# Reshaping a nanobody against a Rho-binding antiterminator

We began with a nanobody of 118 residues that had no reliable seat on its target, a Rho-binding antiterminator from Bacteroidota, or possibly one domain of it. All the structures and effects I describe came from prediction rather than measurement, and real binding may differ.

The target: MKREPYHPISCDFHSELELLAMRGTACEIVYLDEKDQTRTITDQIADLYTRRKEEFLLLRNGLTIRLDRLVSVNGMALKNYC

The starting nanobody: QVQLQESGGGLVQAGGSLRLSCAASAAIDSDYIMGWYRQAPGKERAAAAAARGDRTIYAADSVKGRFTISRDNAKNTVYLQMNSLKPEDTAVYYCAAEGEEPVVDFYWGQGTQVTVSS

Numbering runs sequentially along each chain rather than by an antibody scheme. Each mutant was built on the running best and compared with it.

## Val104Ser and Asp105Ser

With Val104Ser and Asp105Ser in CDR3, the predicted complex seemed far more tightly bound. A defined pose appeared, in which Ser104 hydrogen-bonded to the target's Thr64 through both backbone and side chain. Ser105 only grazed target Gly62 and Leu63. A small hydroxyl side chain plausibly helped the loop pair with that strand, although removing the charge at 105 could also have mattered. This mutant became the running best.

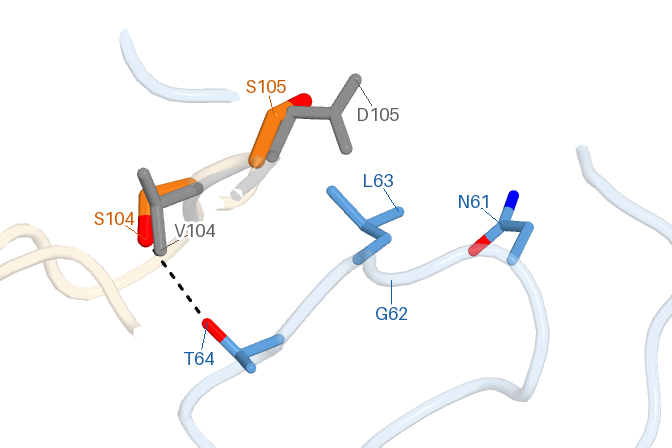
Val104Ser and Asp105Ser beside target Asn61 to Thr64, with old side chains gray, new ones orange and target residues blue. Throughout, dashed lines are the polar contacts of just the one model drawn; the text goes by what most predictions agree on, which may be fewer bonds.

## Asp29Glu and Arg52Gln

Against the running best, Asp29Glu in CDR1 and Arg52Gln in CDR2 raised predicted affinity. Position 29 remained at the fringe of the target's Arg52. The nanobody's new Gln52 lay against target Tyr49, as the arginine had, and added a hydrogen bond to the backbone of target Thr50.

Elsewhere, nanobody Asp31 bonded to the backbone of target Arg52, and nanobody Arg55 formed a salt bridge with target Asp47. A neutral amide may have suited a surface already carrying arginines. We kept both changes.

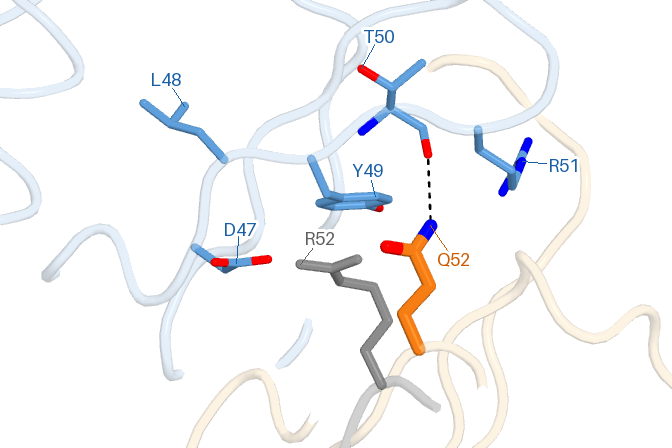
Arg52Gln beside target Asp47 to Arg51.

## Tyr58Ile, Gly99Tyr and Val103Asn

When we introduced Tyr58Ile in CDR2 with Gly99Tyr and Val103Asn in CDR3, the prediction was looser binding. Tyr58 had rested on target Arg60 and hydrogen-bonded to it, whereas isoleucine made no lasting contact. Tyr99 lost the backbone bond that glycine had made to target Arg51.

Asn103 found the backbone of target Leu32 and Arg66, but gave up valine's packing on target Tyr31 and Arg69. Any of these losses could have contributed, and we set the mutant aside.

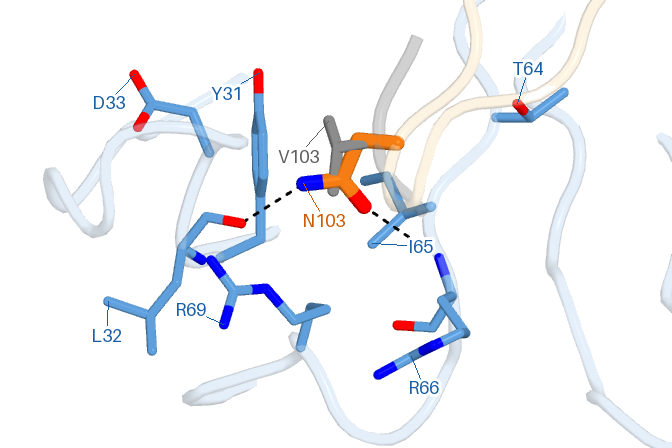
Val103Asn among target Tyr31 to Asp33, Thr64 to Arg66, and Arg69.

## Tyr32Asp and Pro102Gly

As a result of Tyr32Asp in CDR1 and Pro102Gly in CDR3, much predicted affinity was lost. Tyr32 had lain against target Arg51 and Arg52, hydrogen-bonding to the latter. Pro102 had nestled among target Arg3, Arg66 and Arg69, with a backbone bond to Arg66.

The mutant had no dependable pose. Arginines offer flat surfaces as well as charge, so removing both rings probably cost packing, and glycine may have slackened the loop. Neither change was kept.

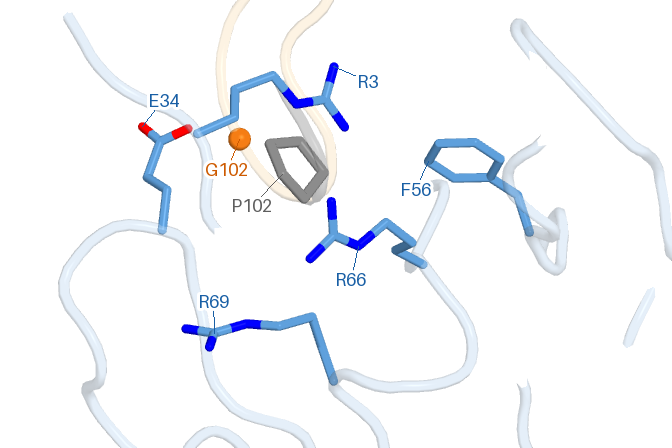
Pro102Gly with target Arg3, Glu34, Phe56, Arg66 and Arg69.

## Val103Ile and Phe106Met

With Val103Ile and Phe106Met in CDR3, the modelled complex seemed more loosely bound. Isoleucine retained valine's partners on the target, Tyr31, Ile65 and Arg69, and also reached Asp33. Phe106 had covered target Leu58, Gly62 and Thr64, while methionine held only Gly62. The nanobody's Tyr32 also let go of target Arg52. These shifts did not single out a cause, and the running best stood.

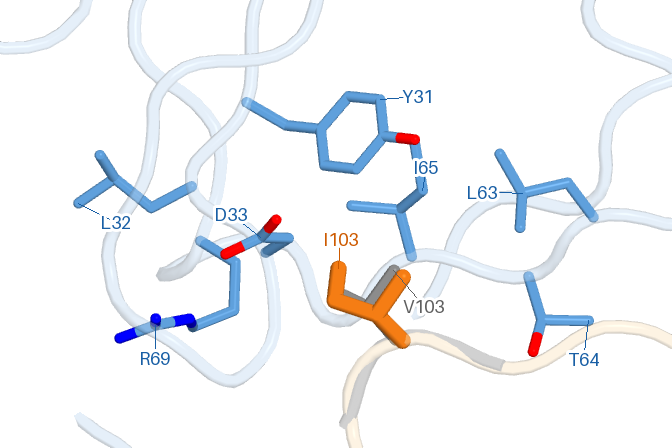
Val103Ile among target Tyr31 to Asp33, Leu63 to Ile65, and Arg69.

## Ile57Asn, Val103Asn and Ser104Thr

Taking the running best as baseline, Ile57Asn in CDR2 with Val103Asn and Ser104Thr in CDR3 lowered predicted affinity. Asn57 added a hydrogen bond to target Asp47, which isoleucine had simply leaned on.

Look, though, at CDR3. Thr104 abandoned serine's bonds to target Thr64 and touched target Glu34 instead. Asn103 took over the backbone pairing with Thr64 and again left target Tyr31. The loop seemed to have slipped along the strand, perhaps offsetting the new polar contacts. We dropped these changes.

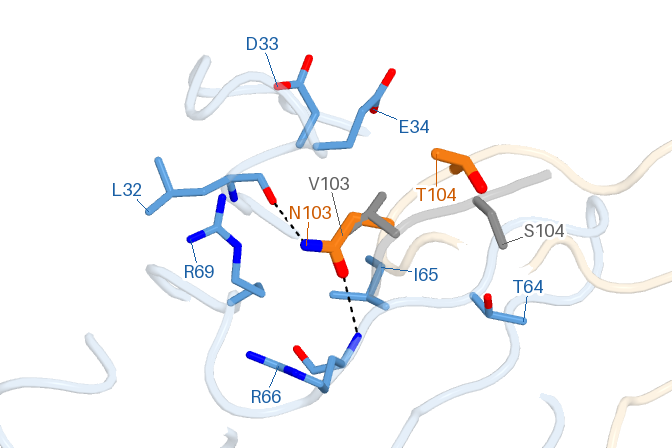
Val103Asn and Ser104Thr near target Leu32 to Glu34, Thr64 to Arg66, and Arg69.

## Ser105Glu and Phe106Gln

On introducing Ser105Glu and Phe106Gln in CDR3, we saw tighter predicted binding. Glu105, like serine, hardly met the target. Gln106 gave up phenylalanine's packing on target Leu58 and Thr64, but stayed on Gly62 and hydrogen-bonded to its backbone.

In the nanobody framework, Ala47 gained packing and a backbone bond with target Arg60. The gain came even though nanobody Tyr32 lost target Arg52, suggesting that neither that contact nor a ring at 106 was essential. This became the running best.

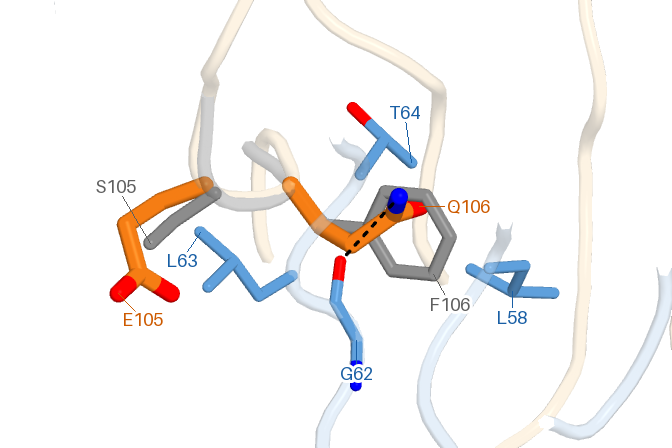
Ser105Glu and Phe106Gln beside target Leu58 and Gly62 to Thr64.

## Tyr32Asp and Gly99Tyr

Tyr32Asp in CDR1 and Gly99Tyr in CDR3 brought a large loss of predicted affinity. Beforehand, Tyr32 had packed against target Arg51, with Gly99 just brushing the same residue. Afterward, no pose could be trusted.

For a second time, a mutant carrying Asp32 had lost its pose, which suggested that opposite charge was no substitute for a ring here. Tyrosine at 99 may also have crowded the loop. We retained neither.

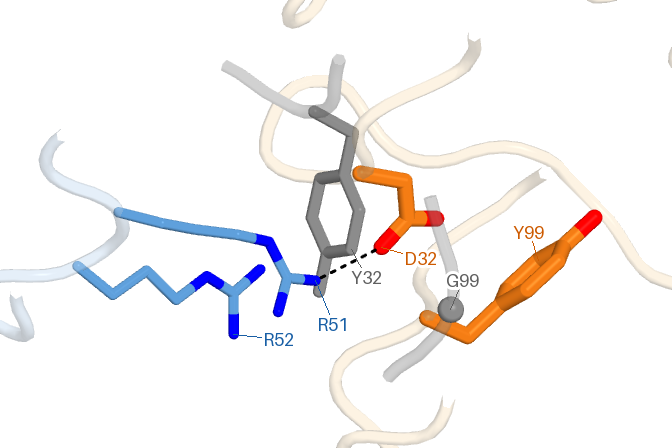
Tyr32Asp and Gly99Tyr near target Arg51 and Arg52.

## Tyr58Glu and Glu101Met

With Tyr58Glu in CDR2 and Glu101Met in CDR3, the predicted complex seemed far more loosely bound. Tyr58 had packed on target Ala46 and Arg60 and hydrogen-bonded to the arginine. Glu101 had sat against target Glu34, like charge beside like charge.

You might have expected relief from that repulsion, and a new salt bridge to Arg60. Instead the pose became uncertain, possibly because glutamate lacked tyrosine's broad face. The running best stayed.

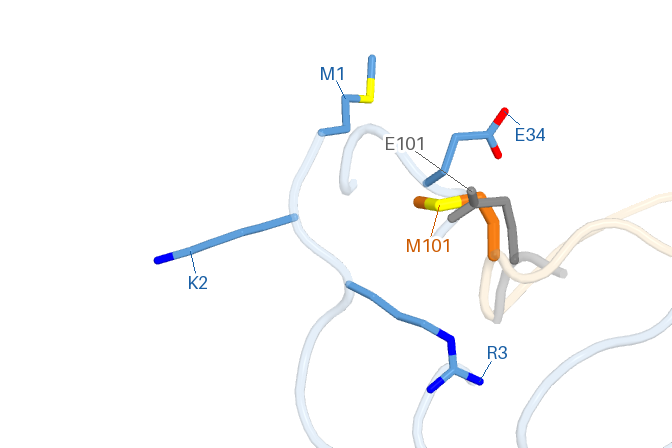
Glu101Met near target Met1, Lys2, Arg3 and Glu34.

## Ala50Gly and Tyr58Arg

Relative to the running best, Ala50Gly and Tyr58Arg in CDR2 sharply lowered predicted affinity. Ala50 had only skimmed the target's Leu58, while the nanobody's Tyr58 had engaged target Ala46 and Arg60. The mutant had no convincing placement. Arginine would have brought positive charge up to Arg60, and glycine may have loosened the nanobody's own strand. Both were discarded.

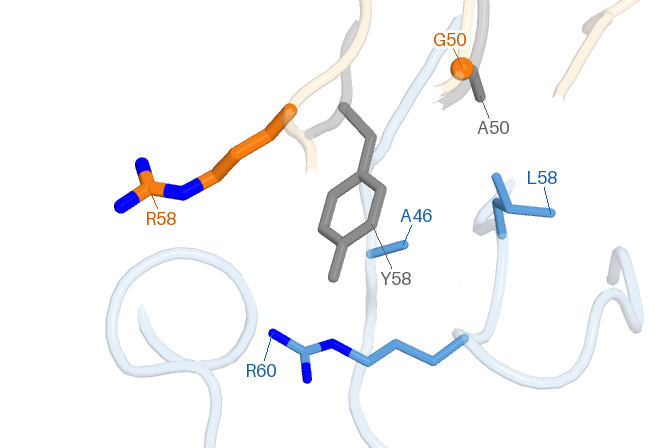
Tyr58Arg and Ala50Gly, overlaid on the earlier design's pose, with target Ala46, Leu58 and Arg60.

## Asp31Gly, Ile33Val and Gln106Pro

When Asp31Gly and Ile33Val went into CDR1 and Gln106Pro into CDR3, the model gave tighter binding. Gly31 surrendered aspartate's salt bridge to target Arg52 and merely brushed target Arg51. Val33 packed on target Tyr49 as isoleucine had. Pro106 stayed on target Gly62 without glutamine's hydrogen bond, and framework Tyr37 gained packing on target Asn61.

The contacts alone did not explain the gain, though proline may have stiffened the loop's base. We carried all three changes forward.

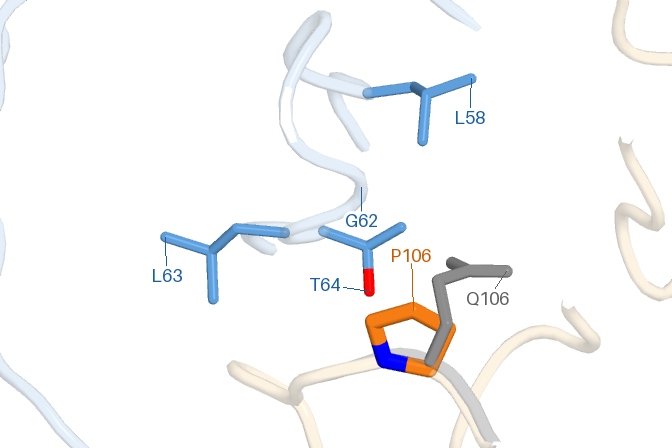
Gln106Pro beside target Leu58 and Gly62 to Thr64.

## Glu101Asp and Ser104Thr

As a result of Glu101Asp and Ser104Thr in CDR3, predicted affinity fell. Asp101 remained against the like-charged target Glu34. Thr104 preserved the backbone bonds to target Thr64 but lost the one serine's side chain had made. Both mutants with Thr104 lacked that bond, hinting that the extra methyl hindered the hydroxyl's approach, although this change was never tested alone. We kept the running best.

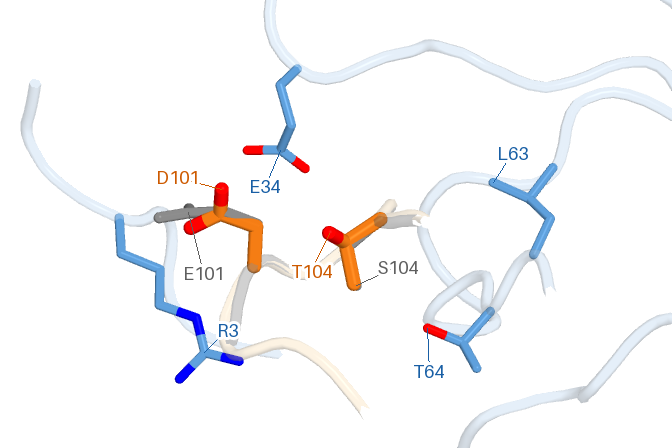
Ser104Thr and Glu101Asp with target Arg3, Glu34, Leu63 and Thr64.

## Tyr32Phe, Glu100Leu and Val103Pro

With Tyr32Phe in CDR1, and Glu100Leu and Val103Pro in CDR3, the modelled complex seemed much more loosely bound. Phe32 still lay on target Arg51 but, lacking a hydroxyl, lost the hydrogen bonds to Arg51 and Arg52. Leu100 lost glutamate's backbone bond to target Arg3.

Pro103, which has no backbone NH, lost valine's bond to target Glu34 and its packing on target Arg69. Stripping polar groups from this charged surface probably hurt, and none of the changes went forward.

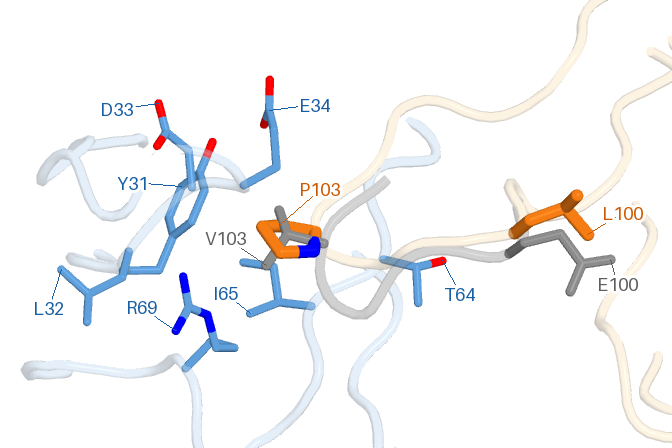
Val103Pro and Glu100Leu near target Tyr31 to Glu34, Thr64, Ile65 and Arg69.

## Asp54Gly and Glu100Asp

Compared with the running best, Asp54Gly in CDR2 and Glu100Asp in CDR3 left predicted affinity about level. Position 54 had no stable partner either way. Asp100 kept the backbone bond to target Arg3 and added salt bridges with target Arg3, Arg51 and Arg52. The cost of shedding water may have cancelled their benefit. The running best was unchanged.

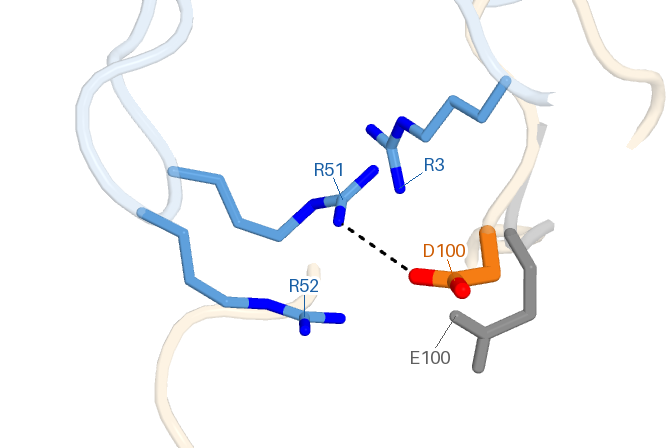
Glu100Asp with target Arg3, Arg51 and Arg52.

## Ala50Lys and Pro106Met

Once we introduced Ala50Lys in CDR2 and Pro106Met in CDR3, predicted binding was far looser. Lys50 made a salt bridge to target Asp47, beyond alanine's reach. Met106 extended proline's contact with target Gly62 to Leu58 and Thr64, and added a backbone bond to Gly62.

Meanwhile, nanobody Tyr37 left target Asn61 and Gly62, and nanobody Tyr32 lost its hydrogen bond to target Arg51. The longer side chains may have disturbed the wider fit. We set them aside.

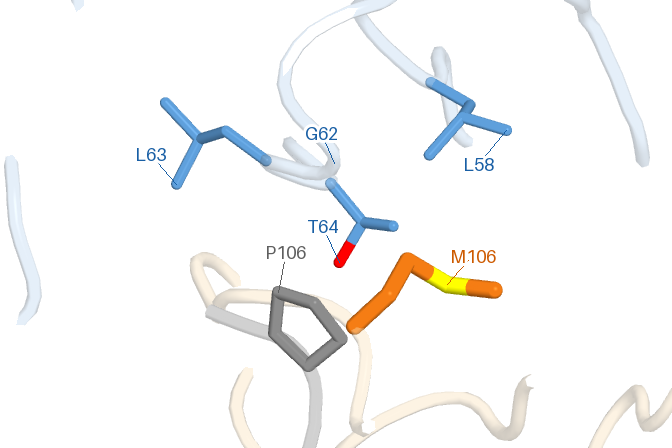
Pro106Met beside target Leu58 and Gly62 to Thr64.

## Tyr58Phe and Gly99Tyr

Following Tyr58Phe in CDR2 and Gly99Tyr in CDR3, a great deal of predicted affinity was lost. Phe58 packed on target Ala46 and Arg60 just as tyrosine had, and Tyr99, like glycine, only grazed target Arg51. However, nanobody Tyr32 lost its hydrogen bond to Arg51, and nanobody Ile57 moved from target Asp47 to Tyr49.

These small shifts hardly explained so large a drop. Every mutant with Tyr99 had fared worse, but so had every replacement of Tyr58, and neither was isolated. We kept neither change.

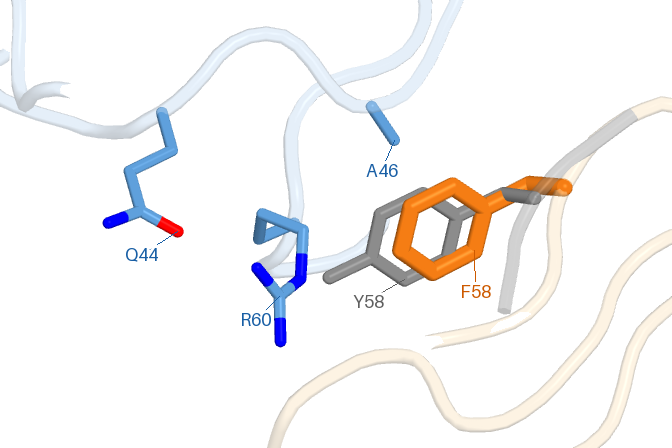
Tyr58Phe near target Gln44, Ala46 and Arg60.

## The overall best design

The best design was the mutant that brought in Asp31Gly, Ile33Val and Gln106Pro. Relative to the start, it carried Asp29Glu, Asp31Gly, Ile33Val, Arg52Gln, Val104Ser, Asp105Glu and Phe106Pro. It was predicted to bind far more tightly, through a well-defined interface.

Its sequence: QVQLQESGGGLVQAGGSLRLSCAASAAIESGYVMGWYRQAPGKERAAAAAAQGDRTIYAADSVKGRFTISRDNAKNTVYLQMNSLKPEDTAVYYCAAEGEEPVSEPYWGQGTQVTVSS

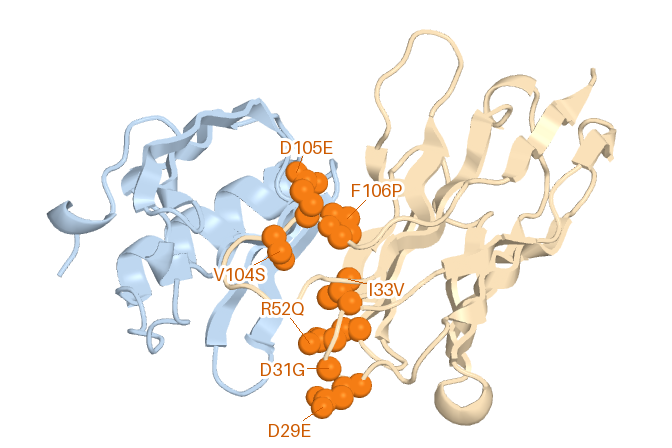
The whole final complex, with the target pale blue, the nanobody pale orange and side chains that differ from the start as orange spheres.

## What this target wants

The predictions favored a CDR3 laid along the target's Thr64 to Arg66 strand. That meant a small hydroxyl, Ser104, bonding to Thr64, a compact hydrophobic Val103 against Tyr31, Ile65 and Arg69, and a rigid Pro102 among the target's arginines. Pro106 suited the contact with target Gly62.

Around the target's Tyr49 and Arg51, they favored the nanobody's Tyr32 with both ring and hydroxyl, a small hydrophobic Val33 and a neutral, polar Gln52. Nanobody Glu98 supplied a salt bridge to Arg51, and either acid served at 100. Nanobody Tyr58 and Ala47 held target Arg60, with framework Tyr37 on target Asn61 and Gly62.

They argued against charges in place of nanobody Tyr32 or Tyr58, bulk at 99, threonine at 104, methionine at 106, and replacing Ala50 or Val103. Because changes always came in groups, those warnings remained inferences. Extra salt bridges did not reliably improve predicted binding, and the models favored preserving the ring packing and backbone pairing.